Substitutions in a nanobody against a PTS EIIB domain

The target is a PTS EIIB type-1 domain-containing protein from Enterobacterales, and the sequence used here may be just one domain of it.

Target sequence: MRYESLADQIVSTIGGKENISSLVHCATRLRFKLKDRSLADSELLKQTAGIITVVESGGQYQVVIGSHVAMSTMILIINTYRIMRKKPRINKV

The binder is a nanobody (VHH) of 115 residues.

Starting sequence: EVQLVESGGGLVQAGESLRLSCAASGSISSAYSIGWYRQPPGKQREGVAAIFKHSGDIYAESVKGRFAISKANAKNTVYLQMNSLRPEDTAVYYCKVGRRGSDYWGQGTQVTVSS

Structure prediction before any mutation:
Amino acid sequence: MRYESLADQIVSTIGGKENISSLVHCATRLRFKLKDRSLADSELLKQTAGIITVVESGGQYQVVIGSHVAMSTMILIINTYRIMRKKPRINKV
Amino acid sequence: EVQLVESGGGLVQAGESLRLSCAASGSISSAYSIGWYRQPPGKQREGVAAIFKHSGDIYAESVKGRFAISKANAKNTVYLQMNSLRPEDTAVYYCKVGRRGSDYWGQGTQVTVSS
């Protein structure tokens, strides 16, 4: 029996892996591009343990979780669900 | 299209239990999500619990350990068992079925928990 991780809960609540076009993160947020926004359940996700809030901005569905968990959660989602990662724009330095 | 009818709400005292039912007009086994949402007086609607097609049940933090969601696919019915009820659980409770492109909502059932 597998544990329901925060990663699994997020992916389920936003419409499943098939609904994710891309994922990036910053220190506190997972930033998703979704194929069909209507599948995302913001009302439930905002009430879920480990989720601070949800923000939709700039064509992104952003899940705010906390500074020490965002990268590990993103890596878990990418590895578990084989989602193509888009790198942050840090190579311009 | 799916039509949803909630039942089982009512007036109860704090500490008591209620079981809500949501009867669907069609199969719920193929829905990507089925869940319960509530609107407390003067507040915006909030998610309570949901079953997702490819994962376990997800609960709002405020109800975890007290509420249990379940479904009976053969009866096209989803349930919410609500234990250890508190006055702050007072709300209109709605059932929702999530399908691609649209959500389907019930009309709601009132739950009032007196102190």

The site takes in the target's helical residues Q9, V11, S12, T13, S38, L39, E43, L44 and Q47, along with G15, G16, D36, A40, D41, T48 and A49 in loops. It offers two exposed leucines among acidic and polar groups. Numbering runs sequentially along each chain and follows no antibody scheme. Every structure here is computed, and every verdict on binding is a prediction from the score of a modelled interface, with nothing measured.

The starting nanobody uses both its framework and its loops. In the framework, Y37 hydrogen bonds to target D41, R45 forms a salt bridge with target E43, and G47 and E61 pair their backbones with those of target E43 and Q47. Y32 of CDR1 rests on target L39. In CDR2, F52 lies against target S12, T13 and L44, and I58 against target Q9 and L44. K96 of CDR3 forms a salt bridge with target D41. Each trial alters the best design so far, called the template, and is compared with it.

Trial 1 is G56P in CDR2, and it is far inferior by the score. In the template, the backbone of G56 hydrogen bonds to target E4, whereas the variant cannot be placed on the target with confidence. Proline has no amide hydrogen and restricts the backbone, so it may disturb that bond or the turn as it is arranged in this template. The starting design stays.

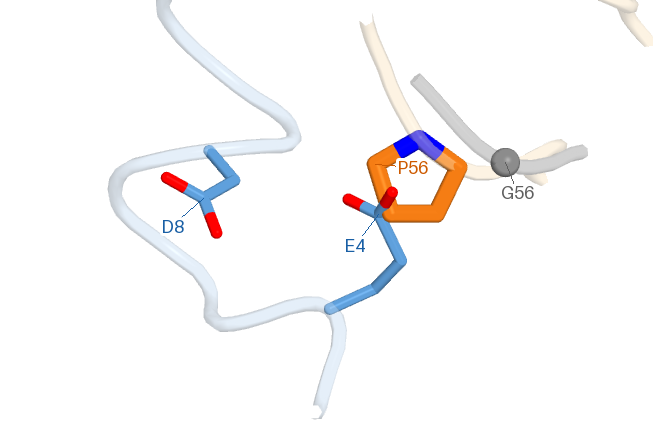
G56P laid onto the earlier pose near target E4 and D8, with the old side chain in gray, the new one in orange and target residues in blue. Throughout, dashed lines are the polar contacts of just the one model drawn; the text counts only contacts that most of the models share.

Trial 2, S102L in CDR3, is predicted to be very harmful. S102 only grazes target S38, and with leucine no reliable binding arrangement emerges. So faint a contact does not explain the loss, though a larger, hydrophobic side chain might change how the loop sits.

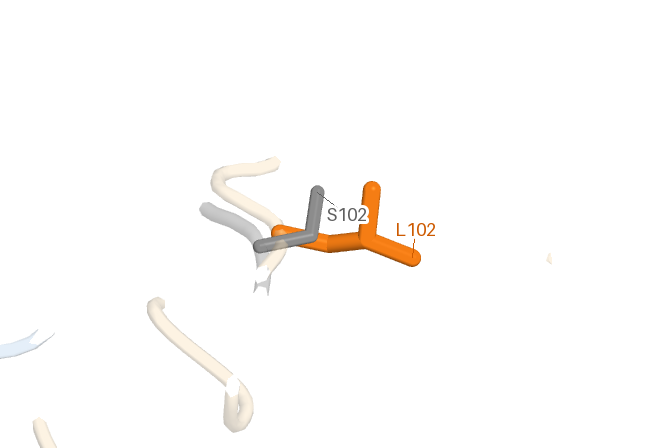
The site of S102L, with no target residue close enough to be drawn.

In trial 3, A50W in CDR2, the modelled interface deteriorates sharply. A50 makes marginal contact with target L44, and the tryptophan variant has no dependable placement. Binder F52 and I58 already cover that leucine, so there is probably too little room for an indole ring.

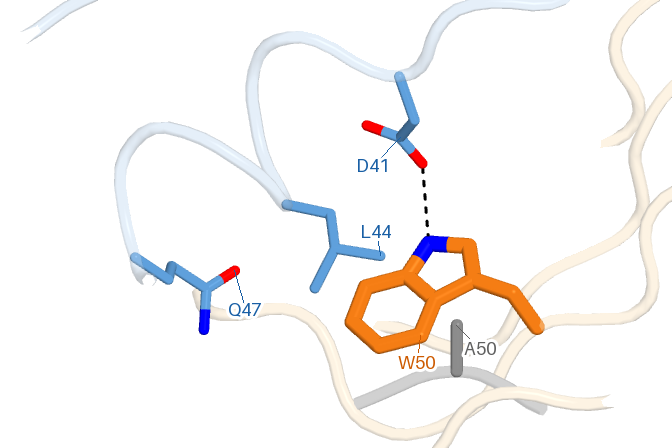
A50W beside target D41, L44 and Q47.

Trial 4 makes S55F in CDR2, which scores far below the template. The serine hydrogen bonds to target S12, while the variant's position on the target is uncertain. Phenylalanine cannot make that side-chain bond and brings a large ring up to the target helix. Either effect could be responsible.

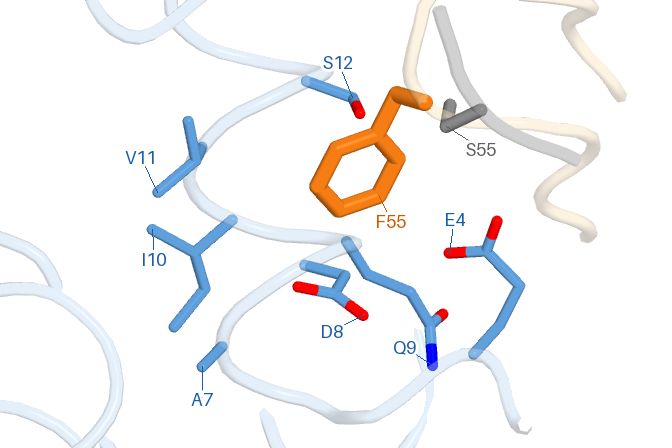
S55F laid onto the earlier pose, by the target stretch that includes D8, Q9 and S12.

Trial 5 combines F52S + K96R, and the pair is predicted to do great harm. The model no longer settles on a complex. Serine gives up the ring that covers target S12, T13 and L44, and arginine keeps the positive charge facing target D41 but changes its reach and shape. The lost ring is a plausible cause, although the two substitutions cannot be separated here.

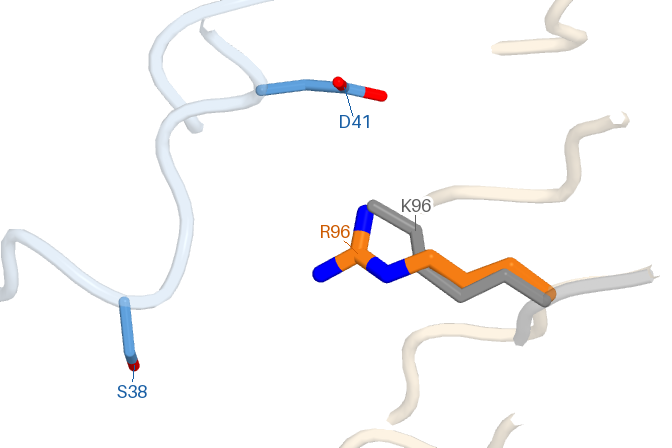
K96R laid onto the earlier pose, with target S38 and D41.

Trial 6 is D103Q in CDR3, and the modelled interface improves. The aspartate only brushes target S38, but the glutamine hydrogen bonds to that residue's backbone. Glutamine is longer and its amide can donate a hydrogen bond, which a charged aspartate cannot. It also removes a negative charge from a loop that faces target D36 and D41. Both effects may contribute, and D103Q enters the template.

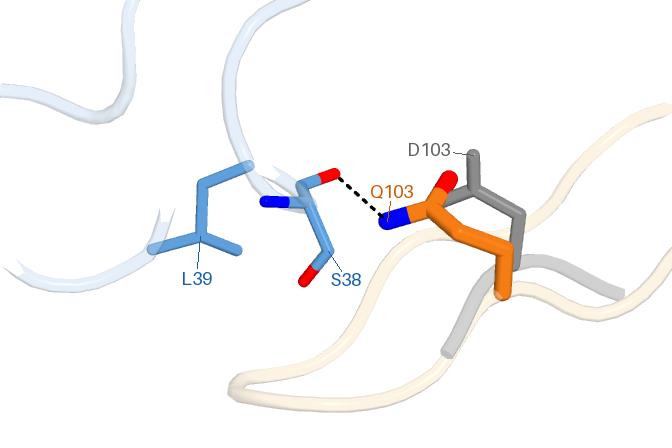
D103Q next to target S38 and L39.

Trial 7, S30D in CDR1, is markedly inferior by the score. S30 has no consistent contact with the target, yet the aspartate variant lacks a credible docked position. The contacts offer no explanation. An added negative charge near an acidic site, or a change in the loop that carries binder Y32, is only a guess.

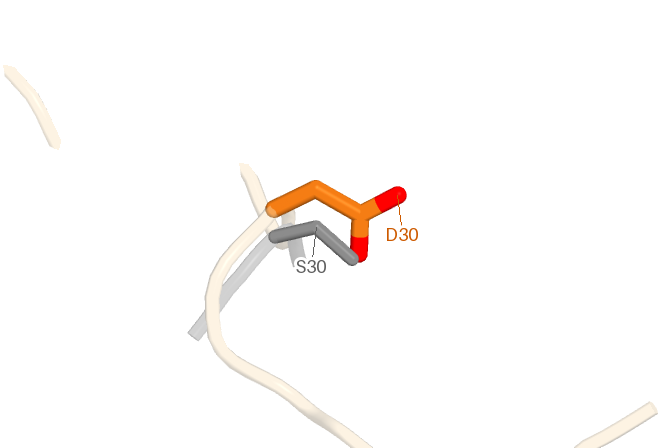
The site of S30D, with no target residue near enough to appear.

Trial 8 makes Y59F in CDR2 and is predicted to be harmless, with no clear gain. The tyrosine skims target L44, and the phenylalanine skims L44 and T48. The hydroxyl appears to matter little at this peripheral position. The template keeps Y59.

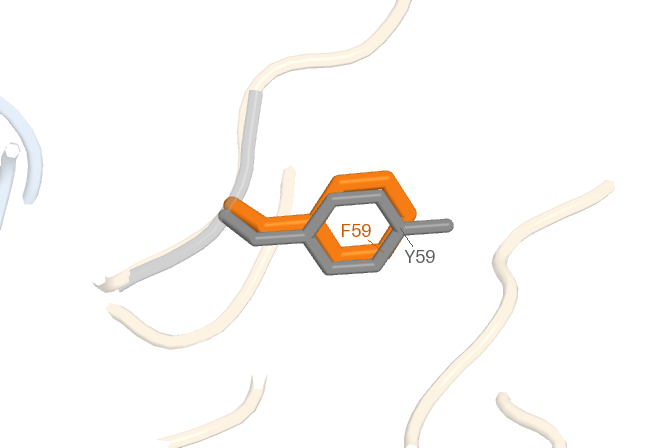
The site of Y59F, where no target residue lies close enough to be shown.

With trial 9, K96E + R100A in CDR3, the modelled interface deteriorates severely. The template has the salt bridge from K96 to target D41 and light contacts from R100 to target D36 and L39, while the variant has no trustworthy placement. Glutamate would set a negative charge against D41, which makes it the likelier culprit. Alanine removes another positive charge at the same time, however, so the blame is not isolated.

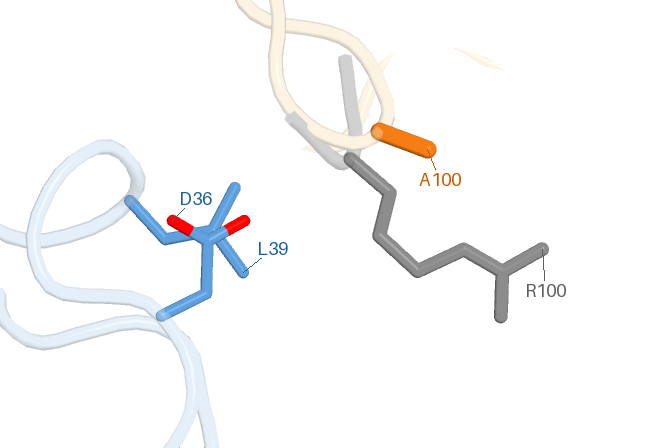
R100A laid onto the earlier pose, near target D36 and L39.

Trial 10, A50Y, is also far inferior by the score. The small contact with target L44 gives way to a complex that the model cannot place reliably. Two different aromatic residues now behave alike here, which supports the inference that the space is too tight for a large ring.

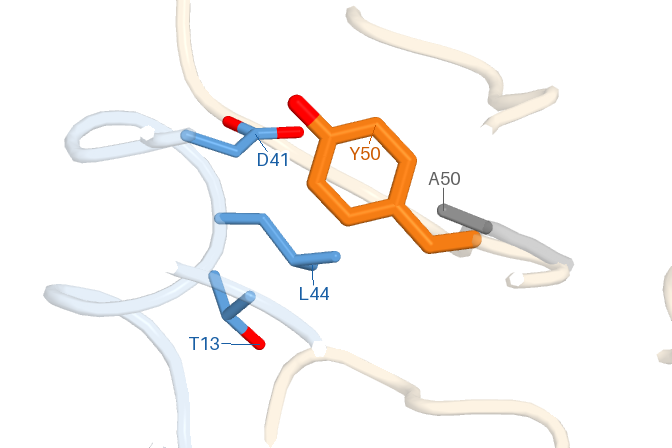
A50Y laid onto the earlier pose, among target T13, D41 and L44.

Trial 11 pairs D57P + R100P, and the result is superior by the score. Position 57 in CDR2 makes no lasting target contact with either residue. In CDR3, the glancing contacts of R100 with target D36 and L39 are replaced by P100 sitting firmly against L39. A compact nonpolar ring suits a leucine, and the prolines may also steady their loops. The visible gain is at position 100, but D57P could help indirectly, so the credit belongs to the pair. Both join D103Q in the template.

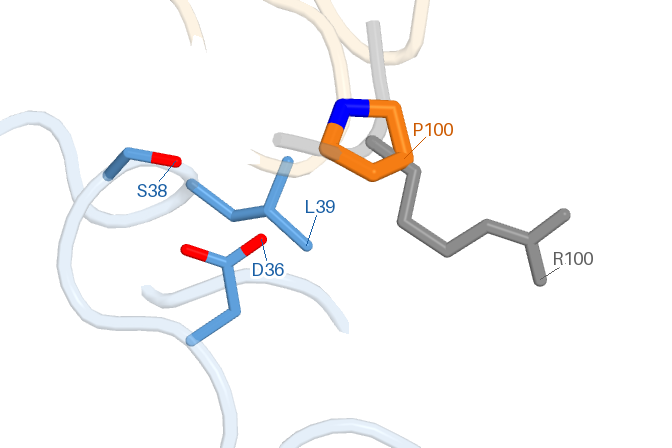
R100P with target D36, S38 and L39.

Trial 12, A50S + F52S, is predicted to be strongly harmful. S50 keeps the faint contacts that alanine has with target D41 and L44. S52 only grazes target S12, where phenylalanine covers S12, T13 and L44. The damage also spreads: the hydrogen bonds that binder Y32 makes in this template to the backbone of target S12 and G16 disappear, as does the salt bridge from K96 to target D41. Both variants containing F52S fare badly, which suggests that the ring seats the wider interface, though it is never removed alone.

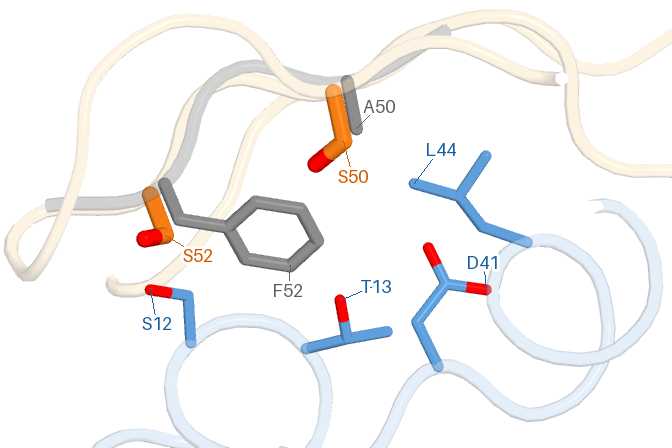
F52S and A50S facing target S12, T13, D41 and L44.

Trial 13 is G101Y in CDR3, and it scores far below the template. The backbone of G101 hydrogen bonds to target D36 and S38, and with tyrosine the docking becomes unreliable. Glycine probably allows a close approach, or a backbone shape, that a side chain obstructs.

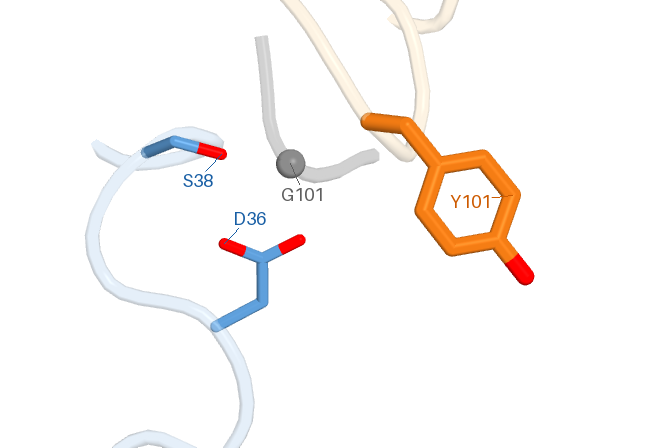
G101Y laid onto the earlier pose, beside target D36 and S38.

In trial 14, P100L, the modelled interface deteriorates, though not drastically. Leucine lies against target L39 just as proline does, so the list of contacts does not account for the difference. This single substitution does show that proline is preferred to leucine here. It may supply backbone rigidity or a closer fit as well as nonpolar surface.

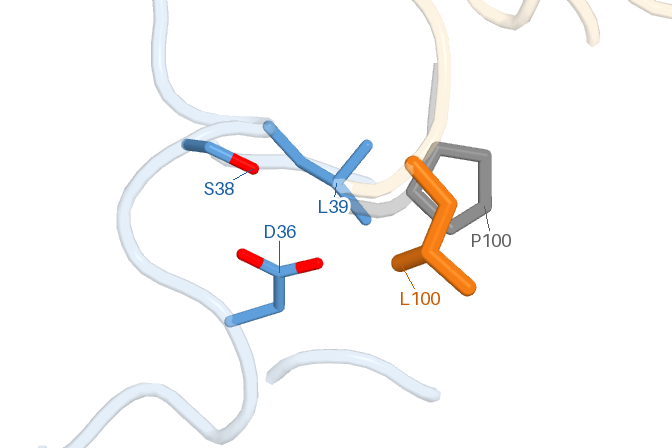
P100L near target D36, S38 and L39.

Trial 15 makes G56P on the current template, where it is predicted to be neutral. Neither glycine nor proline has a persistent target contact. The same substitution is very harmful in trial 1, when G56 hydrogen bonds to target E4. That bond is now absent and the neighbor is P57, so proline may have less to disrupt. A substitution's effect can depend on the design that receives it. The template keeps G56.

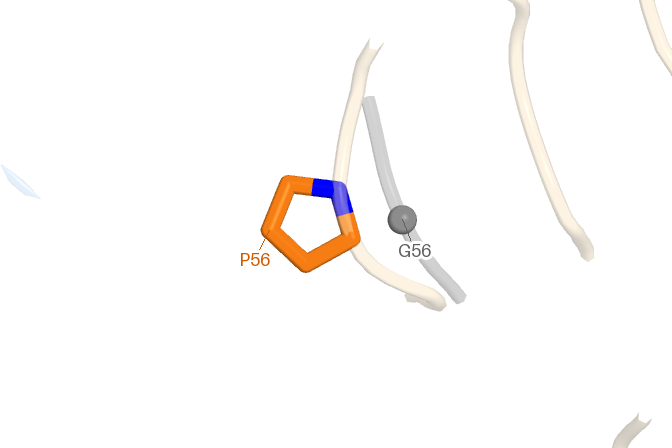
The site of G56P, with no target residue within drawing range.

Trial 16, P100V + G101N, is greatly inferior by the score. The nanobody shifts on the target, and neither new residue holds a stable contact. Both the contact with target L39 and the backbone bonds to target D36 and S38 are lost from these positions. This fits the separate results for proline and glycine, but the share due to each substitution is unknown.

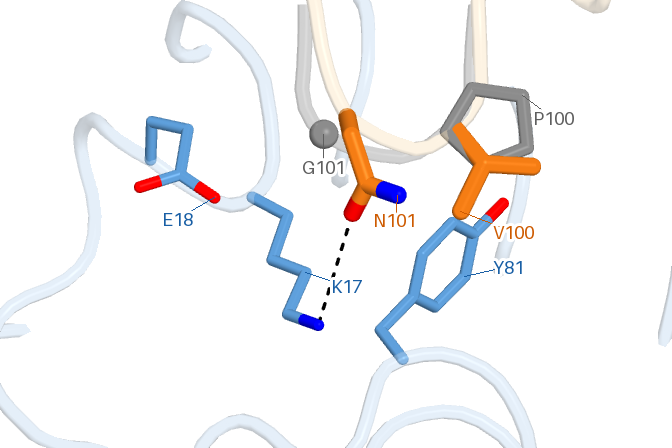
G101N and P100V, with the old binder laid onto the new pose and target K17, E18 and Y81 drawn.

Trial 17 combines K53R + G56P in CDR2 and leaves the score about level. Position 53 stays clear of the target with either basic residue. P56 now rests against target E4, but the added contact brings no evident benefit. Neither substitution is carried forward.

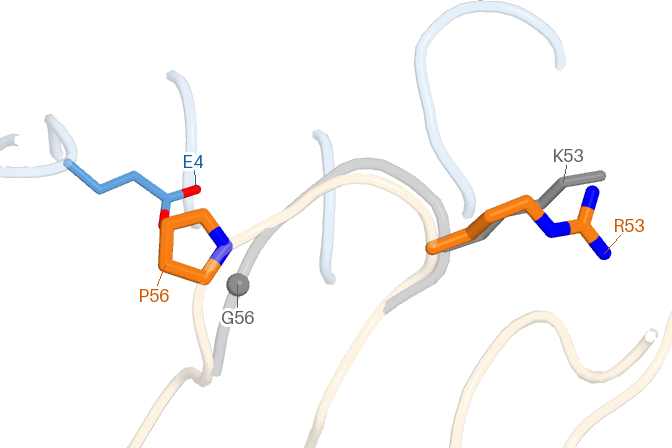
G56P and K53R, with target E4.

Trial 18, G101K, is predicted to be highly harmful. Lysine might seem a good partner for target D36, but the variant has no convincing placement, whereas glycine bonds to D36 and S38 through its backbone. Aromatic, polar and basic replacements all fare badly here, the polar one as part of a pair. The likely requirement is the absence of a side chain.

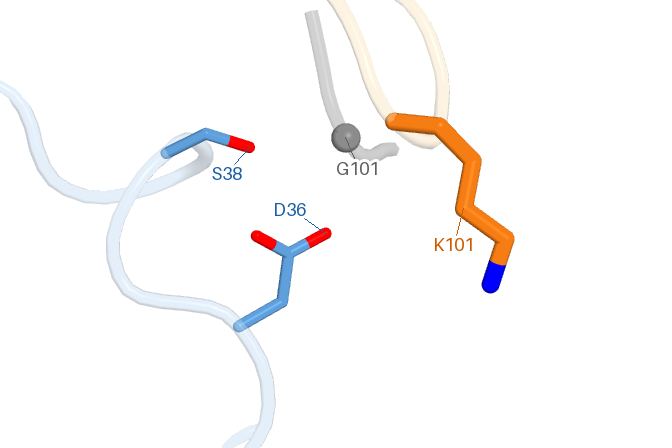
G101K laid onto the earlier pose, by target D36 and S38.

The best design is the template from trial 11, carrying D57P + R100P + D103Q. It is far superior to the start by the score, and its predicted interface is moderately confident.

Final sequence: EVQLVESGGGLVQAGESLRLSCAASGSISSAYSIGWYRQPPGKQREGVAAIFKHSGPIYAESVKGRFAISKANAKNTVYLQMNSLRPEDTAVYYCKVGRPGSQYWGQGTQVTVSS

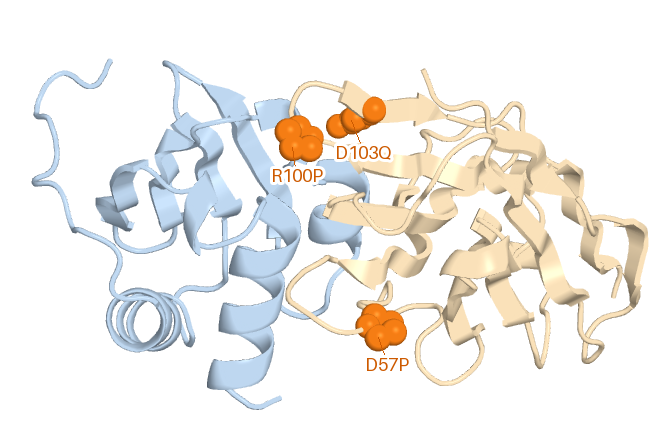
The whole final complex, with the target in pale blue, the binder in pale orange and the side chains that differ from the start as orange spheres.

The predictions favor a binder that covers the target's two leucines and meets the nearby acids and backbone with polar partners. Target L44 takes the aromatic F52 and aliphatic I58, and target L39 takes Y32 and P100. Y32 also reaches the backbone of target S12 and G16, and the small hydroxyl side chain of S55 bonds to S12. Target D41 is met by the positive K96 and by Y37, and target E43 by R45, with backbone bonds from G47 and E61 completing the framework contact. Y32, Y37, R45 and I58 are never varied, so their roles rest on the modelled contacts alone. Around target D36 and S38, the predictions favor proline at binder position 100, glycine at 101 and a neutral amide at 103. P57 accompanies these without a direct contact.

The predictions disfavor large rings at binder positions 50 and 55, the side chains tried at 101, leucine at 100 or 102, and aspartate at 30. Paired substitutions also argue against shrinking F52 or reversing the charge of K96. Y59F and K53R appear tolerated without gain, as does G56P, though only on the later template.